The starting design is a 94-residue minibinder modelled against a bacterial ribulose-phosphate 3-epimerase. It sits on the target by pairing two of its strands with target strands and resting two helices against target helices.

Target sequence: MHVEVCPHLQRTLASIRELVGRRGSPVKAGAALNPATAPATIEWVKDDLDLVLVMSVNPGFGGQKFIPAVYPKIRQIRTMLGARGIDVSIDGGVKIEHARPLAEHGASILVAGSAVFEAQDPAKAIRELRAAAELGR

Starting design: SPPPRRPAIGLALPELGFSVPHVDNEPFLLAARERRKAAARELRGLSEEERARVLARRLAEIREDARRLGVRRFDVILNPRGSPEVRRLSVDVS

Here is the predicted structure of the unmutated complex.
């Protein structure tokens, strides 16, 4: 992905490096796919990616529901990536009932927000998400 | 190829435009949740440059939580809302 399309991201990275030093590994590139964005958009850059982020809600809308059309999309992305060891992350409306099928279709990072923040017992919510994702391995 | 690792559970910090994935340390993820709540209040009305400095400071605090909780390394996934660009930064904890 091209840094010049998001100057805000470059400024954020510069500030991080100033305050925490260079104790991490090199910054790695990823691509984000909004729900309407086809997996084919990453075909020409997949050898340059460390991460593919698949949004399971449309950005900018609060309280959005998880979009189940993401499941075949994740499988297609995983097939396109082959043995490259690139993480596929899913973000948006992820709840416990989604964790197993997300993992089954090839997701390797499940990002939770309200499922953890708004739970009565957030630690239990994390454990349940992890247990459900393990069933999809 | 090697068996797939257990999927990581990450925590969204949408006010900061990033997530913090970590597989096996629930106390660390919960501490990051509390840092997100504090950051959300602080970010109101700030310029883009001021927001970047707050983000970096809050990330340094999350790194200190990681050190205290025995987490040697964690990732930050930076994705400004609506951007097709993502950056992944691994943070080593001394």

The binder's first strand hydrogen-bonds to the backbone at target Leu110 and Ala112, and its fourth strand does so at target Lys28 and Gly30. Its first helix covers target Phe117 and Ile126, while its second lies along target Thr12 to Val20. Each mutant is built on the best design so far, the current lead, and compared with it. All structures and effects described here are model predictions, untested by experiment.

Q: What happens on changing leucine 89 to tyrosine and valine 91 to leucine?

A: The mutant is predicted to bind far more weakly. On the fourth strand, Leu89 only grazes target Ile16, Ser25 and Val27, and Val91 has no consistent partner. The mutant cannot be placed reliably. Larger side chains may crowd this spot, but the sparse original contacts explain little.

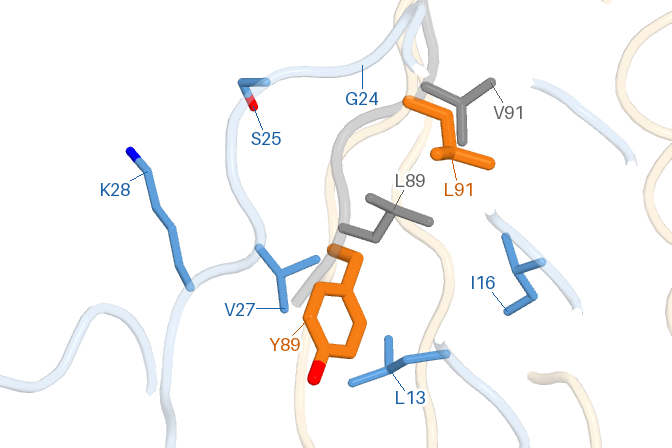
Leucine 89 to tyrosine and valine 91 to leucine are overlaid on the earlier pose near target Ile16, Ser25 and Val27, with old side chains gray, new ones orange and target residues blue. In every panel, a dashed line is a polar contact in that particular model; the text counts only contacts that most of the models share.

Q: What about alanine 56 to glutamate with arginine 87 to leucine?

A: This pair comes out behind in the prediction. In the second helix, Ala56 fits against target Ser15, Ile16 and Leu19, while Arg87 on the fourth strand lies along target Leu9, Leu13 and Val27. The mutant's position is uncertain. Putting a charged glutamate against that mostly nonpolar helix face could be costly, though either mutation may be responsible.

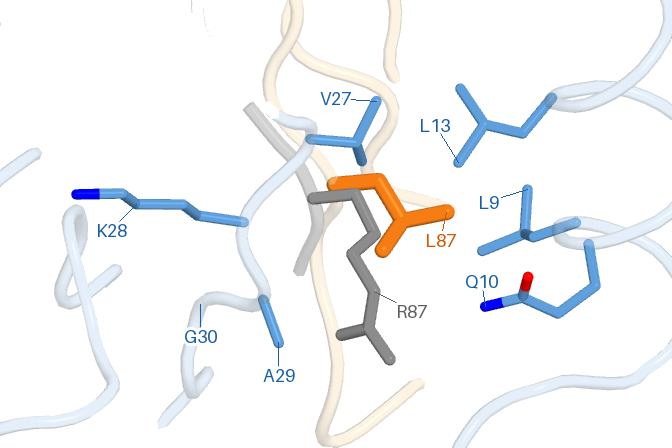
Arginine 87 to leucine is shown with target Leu9, Leu13 and Val27.

Q: How do alanine 12 to serine and asparagine 79 to histidine fare?

A: The mutant is predicted to bind more tightly and becomes the current lead. Ser12 keeps the first strand's backbone bond to target Ala112. In the loop after the third strand, Asn79 touches only target Leu53, whereas His79 also reaches Ala32 and Met55. Binder Val86 meanwhile trades target Ala32 for Leu51. The ring plausibly covers this nonpolar patch better, although serine may contribute too.

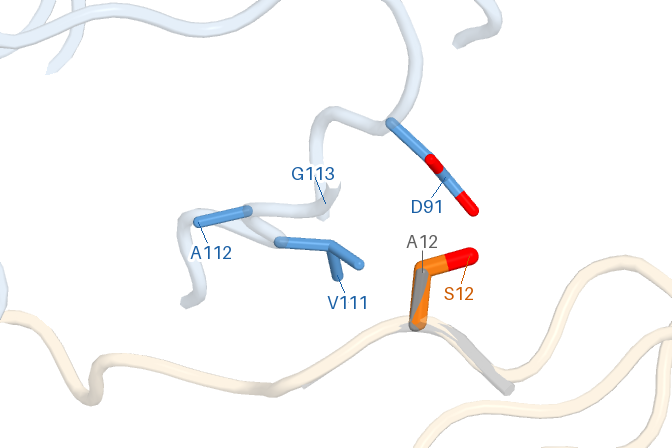
Alanine 12 to serine is shown with target Val111, Ala112 and Gly113.

Q: What follows from leucine 55 to methionine and serine 83 to proline?

A: The combination is computed to be unfavorable. In the second helix, Met55 rests more fully on target Thr12 than leucine does, and loop residue 83 stays marginal to the interface. However, binder His79 loses target Ala32 and Met55, and binder Val86 loses target Leu51. Proline may bend the loop enough to disturb its neighbors.

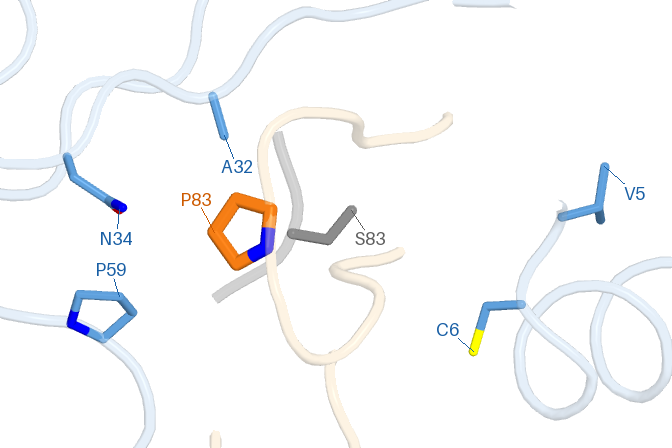
Serine 83 to proline is shown with target Cys6, Ala32 and Asn34.

Q: And isoleucine 9 to threonine with serine 83 to methionine?

A: Predicted binding is much weaker. Ile9 projects from the first strand onto target Leu110, Leu129 and Arg130, while Ser83 merely brushes the target. No dependable pose emerges for the mutant. Threonine keeps isoleucine's branching but is smaller and polar, so it may suit those leucines poorly; a cost from methionine cannot be excluded.

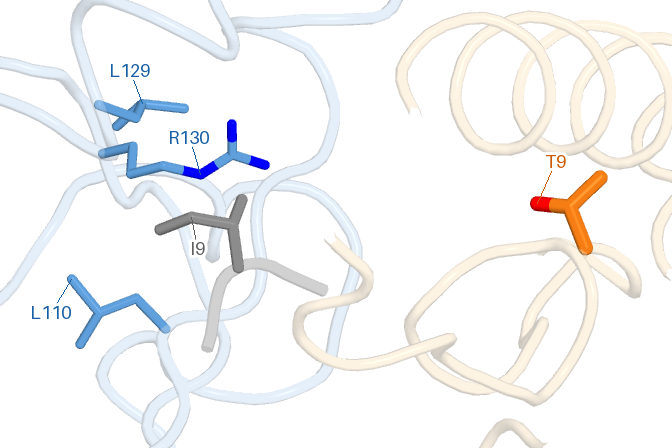
Isoleucine 9 to threonine is overlaid on the earlier pose beside target Leu110, Leu129 and Arg130.

Q: What is the effect of leucine 30 to glutamine and glycine 82 to proline?

A: The prediction puts this mutant behind. Leu30 in the first helix covers target Pro122, Ala123 and Ile126, and the loop backbone at Gly82 bonds to target Asn34. Neither replacement keeps a stable contact, and binder His79 and Arg87 lose target Met55 and Leu9, respectively. Glutamine is less hydrophobic and proline restricts the backbone, so both could contribute.

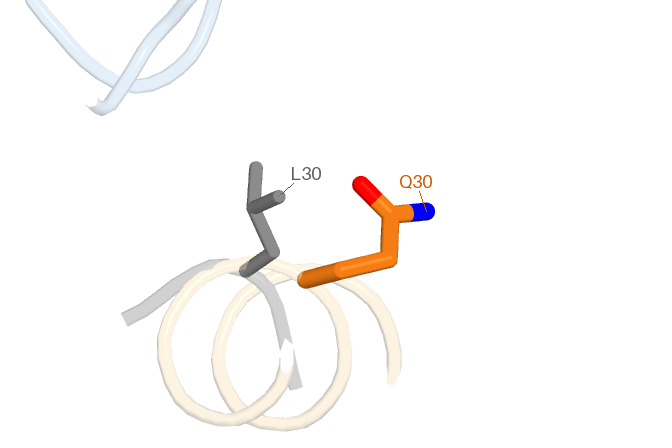
Leucine 30 to glutamine is shown with the old binder laid onto the new pose and no target residue near enough to draw.

Q: How does the design respond to isoleucine 9 to leucine and leucine 89 to arginine?

A: The pair is computed to be strongly unfavorable. Ile9's contacts with target Leu110, Leu129 and Arg130, and Leu89's light touch around target Val27, give way to an unresolved arrangement. Leucine is as hydrophobic as isoleucine, so shape may matter at position 9. Alternatively, position 89 may have little room for arginine, as seemed possible with tyrosine.

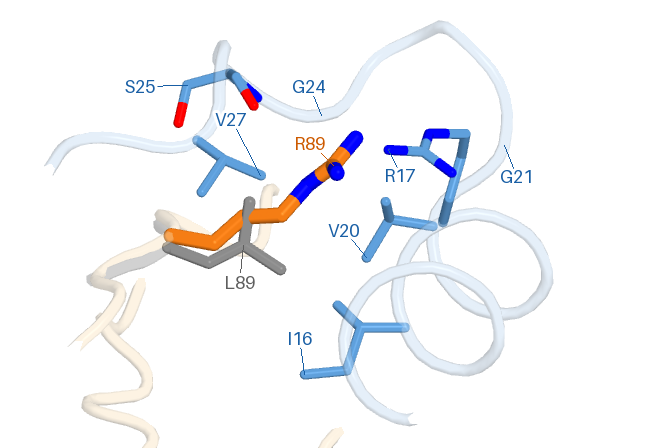
Leucine 89 to arginine is shown with target Ile16, Arg17, Ser25 and Val27.

Q: What comes of leucine 11 to glutamate and glutamate 48 to lysine?

A: This mutant falls far behind in the prediction. Leu11 on the first strand nestles against target Val116 and Phe117, and Glu48 in the second helix touches target His8. With both replaced, the binder has no trustworthy placement. Burying a carboxylate against valine and phenylalanine is the likelier cost, since it would give up water without gaining a partner.

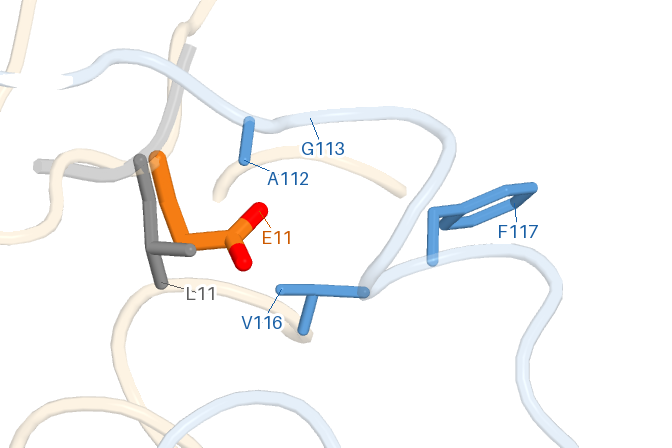
Leucine 11 to glutamate is shown with target Val116 and Phe117.

Q: What about arginine 81 to methionine and proline 84 to tryptophan?

A: The mutant is expected to bind much more weakly. Both residues lie in the loop before the fourth strand, where Arg81 skims target Pro59, and Pro84 touches target Val5 and makes a backbone bond to Ala32. The new pose is too uncertain to read. Exchanging a compact, rigid proline for a bulky ring may disrupt the approach to the strand.

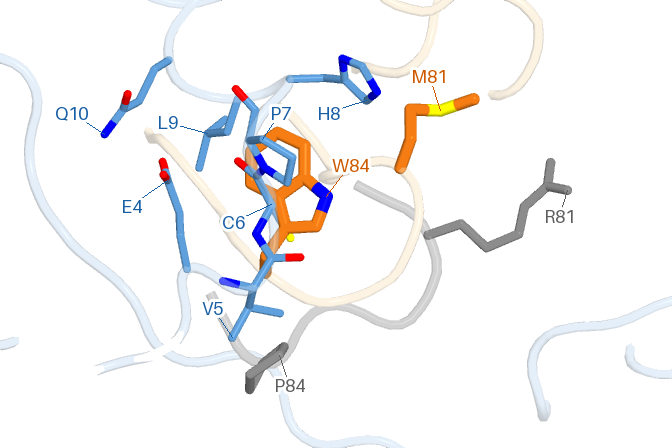
Proline 84 to tryptophan and arginine 81 to methionine are overlaid on the earlier pose near target Val5, Cys6 and Pro7.

Q: How do glutamate 85 to glutamine and arginine 88 to histidine compare with the current lead?

A: They come out behind in the prediction. On the fourth strand, Glu85 has only glancing contacts, whereas Gln85 bonds to the backbone of target Glu4, Val5 and Cys6. His88 keeps the backbone bond to target Lys28 but lacks arginine's salt bridges to target Asp50 and Asp87. Binder Val23 and Leu30 also lose contacts. Those losses may outweigh the new hydrogen bonds.

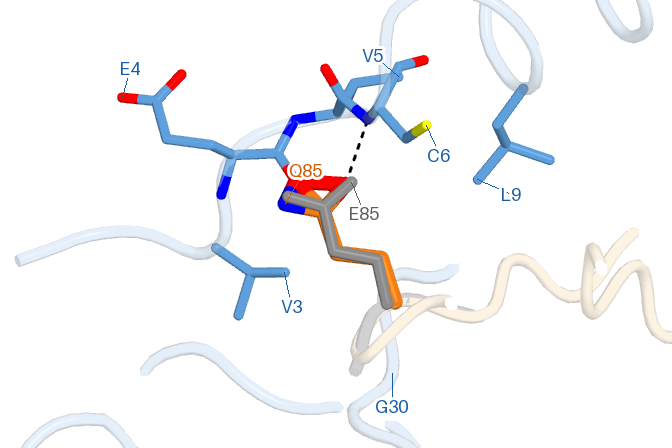
Glutamate 85 to glutamine is shown with target Glu4, Val5 and Cys6.

Q: What happens with leucine 29 to phenylalanine and glutamate 85 to proline?

A: Much weaker binding is predicted. Leu29 in the first helix leans on target Ile126, and Glu85 lightly touches target Leu9, Gly30 and Ala32. The mutant finds no convincing position. Proline lacks a backbone NH and could distort the fourth strand, while phenylalanine could crowd the helix contact.

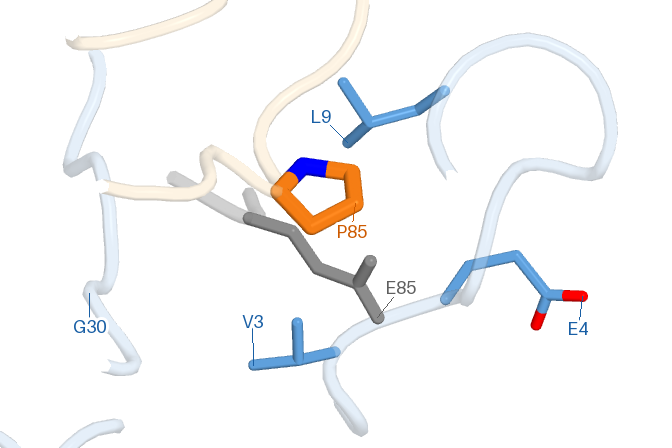
Glutamate 85 to proline is shown with target Glu4, Leu9 and Gly30.

Q: And leucine 11 to isoleucine with valine 86 to methionine?

A: These mutations are computed to be unfavorable. Ile11 still meets target Val116 and Phe117. On the fourth strand, Met86 retains target Gly30, Ala31 and Leu51 but loses Leu53, while binder Arg88 gains a bond to the backbone of target Asp50. Both swaps stay nonpolar, which suggests that shape matters as well as hydrophobicity.

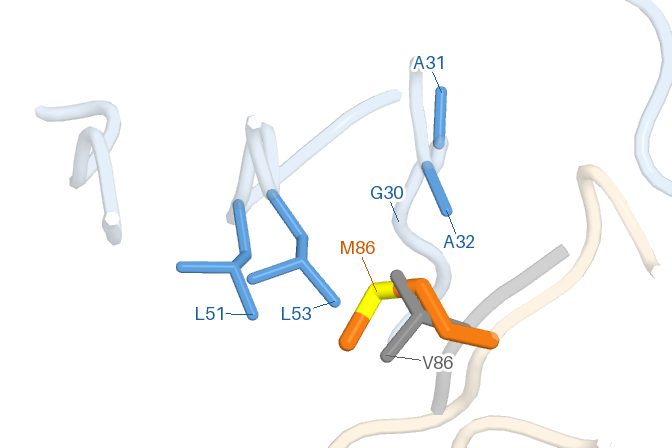
Valine 86 to methionine is shown with target Gly30, Leu51 and Leu53.

Q: What results from proline 21 to asparagine and arginine 87 to lysine?

A: The mutant comes out ahead in the prediction and takes over as the current lead. Asn21 on the second strand sits more closely against target Ile109 than proline does. Lys87 preserves arginine's contacts with target Leu9, Leu13 and Val27, presumably through its hydrocarbon stem. Binder Glu26 and Val86 pick up target Ile126 and Ala32, respectively, while binder Leu78 loses target Ile16. Removing proline may ease the strand, but the two effects cannot be separated.

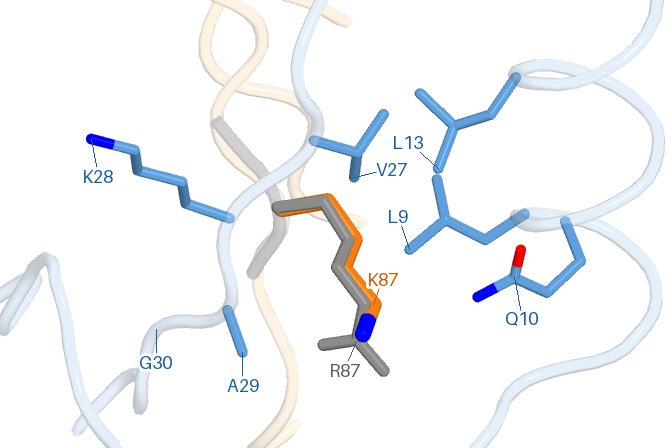
Arginine 87 to lysine is shown with target Leu9, Leu13 and Val27.

Q: How do leucine 78 to isoleucine and arginine 88 to glutamate fare?

A: The mutant is predicted to bind more weakly. Ile78 on the third strand maintains the contact with target Leu9. Glu88 keeps its backbone bond to target Lys28, but the salt bridges to target Asp50 and Asp87 vanish, as they do with histidine. Contacts with target Ile126 and Asn34 also slip. Together, the two mutants suggest that these aspartates favor a positive partner.

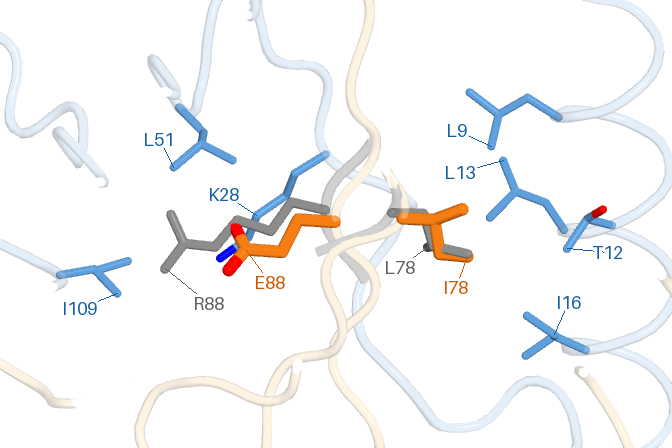
Arginine 88 to glutamate and leucine 78 to isoleucine are shown with target Leu9, Lys28 and Leu51.

Q: What is the effect of proline 4 to aspartate and arginine 36 to methionine?

A: Predicted binding is much tighter, and this mutant is now the current lead. Near the binder's N-terminus, Pro4 has no lasting contact, while Asp4 just reaches target Arg137. Met36 in the first helix lies on target Phe117, as arginine does. Binder Arg33 adds packing and a backbone-directed bond at target Val116, though a few contacts elsewhere fade. An uncharged methionine may suit the aromatic ring better, and aspartate may offer electrostatic attraction, but neither is tried alone.

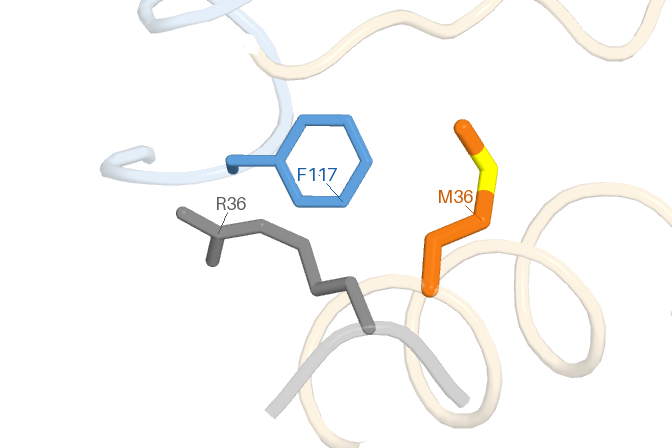
Arginine 36 to methionine is shown with target Phe117.

Q: What about glutamate 48 to arginine and leucine 55 to arginine?

A: The prediction is essentially unchanged, so the current lead stays. Arg48 still touches target His8, now near the similarly charged target Arg11, and position 55 still only skirts target Thr12. These helix positions appear tolerant. That makes Glu11, rather than Lys48, the more plausible cause of the earlier large predicted loss.

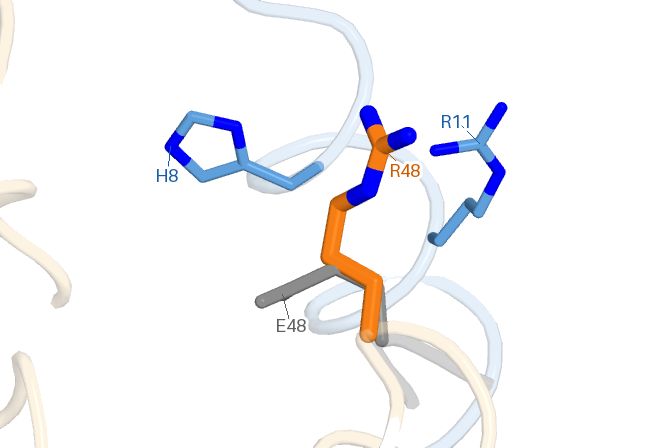
Glutamate 48 to arginine is shown with target His8 and Arg11.

Q: What follows from serine 12 to tyrosine and leucine 78 to tyrosine?

A: The mutant comes out about level in the prediction and is not carried forward. Tyr12 keeps the backbone bond to target Ala112 and adds contact with Val111. Tyr78 extends leucine's reach from target Leu9 and Thr12 to Leu13 and Ile16, and bonds to the Leu9 backbone. Losses elsewhere, including binder His79 against target Met55, may offset these gains.

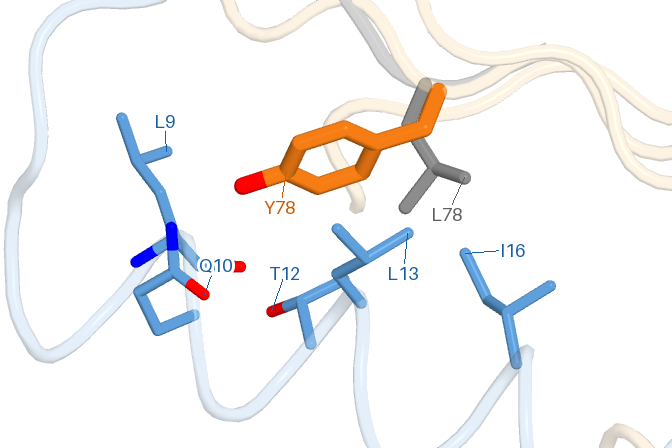
Leucine 78 to tyrosine is shown with target Leu9, Thr12, Leu13 and Ile16.

Q: And glycine 10 to tyrosine with valine 23 to arginine?

A: The pair is computed to be roughly neutral, leaving the current lead in place. Tyr10 preserves the first strand's bonds to target Leu110 and Ala112 and adds contact with Ile109. Loop residue 23 goes from grazing target Arg130 to bonding with it through its own backbone. However, binder Asp24 loses its salt bridge to that arginine, and binder Leu30 loses target Ile126, so the changes may cancel.

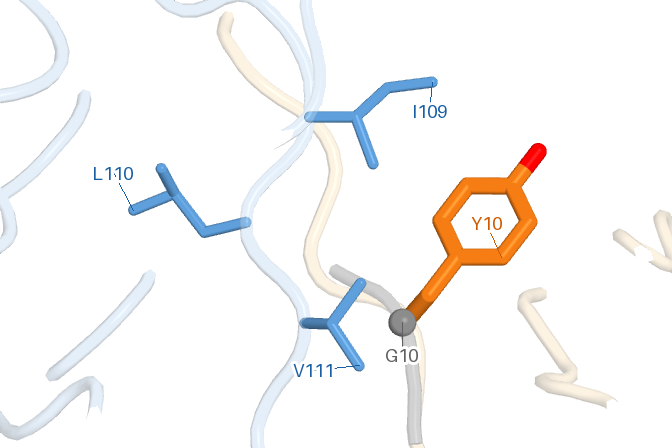
Glycine 10 to tyrosine is shown with target Ile109, Leu110 and Val111.

The best design overall carries proline 4 to aspartate, alanine 12 to serine, proline 21 to asparagine, arginine 36 to methionine, asparagine 79 to histidine and arginine 87 to lysine. It is predicted to bind much more tightly than the starting design, with a confidently modelled interface.

Final design: SPPDRRPAIGLSLPELGFSVNHVDNEPFLLAARERMKAAARELRGLSEEERARVLARRLAEIREDARRLGVRRFDVILHPRGSPEVKRLSVDVS

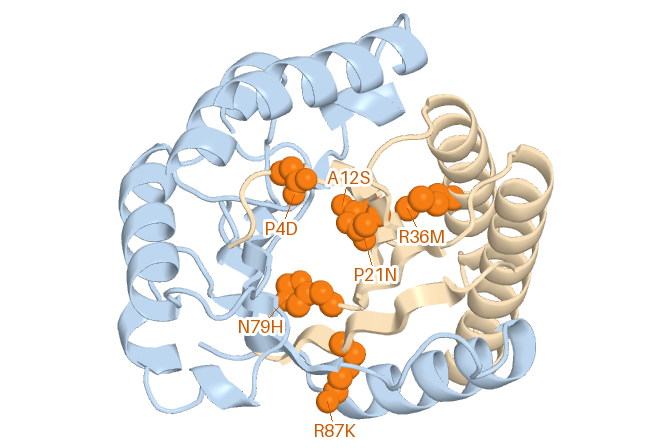
The whole final complex is shown with the target pale blue, the binder pale orange and the side chains that differ from the start as orange spheres.

For this target, the predictions favor two paired binder strands, at positions 8 to 12 and 86 to 88, supported by well-fitted nonpolar side chains. These include Ile9 against target Leu129, Leu11 and Met36 against target Phe117, Leu30 against target Pro122 and Ile126, and Val86 against target Leu51. They also favor a small residue at binder position 56, histidine at 79, lysine at 87, and arginine at 88 facing target Asp50 and Asp87.

Because mutations come in pairs, these individual preferences are inferences. The predictions argue against polar or charged residues at binder positions 9, 11 and 30, new prolines at 82, 83 and 85, and extra bulk at 84 and 89. Positions 10, 12, 48 and 78 appear to accept larger side chains, but with no predicted gain.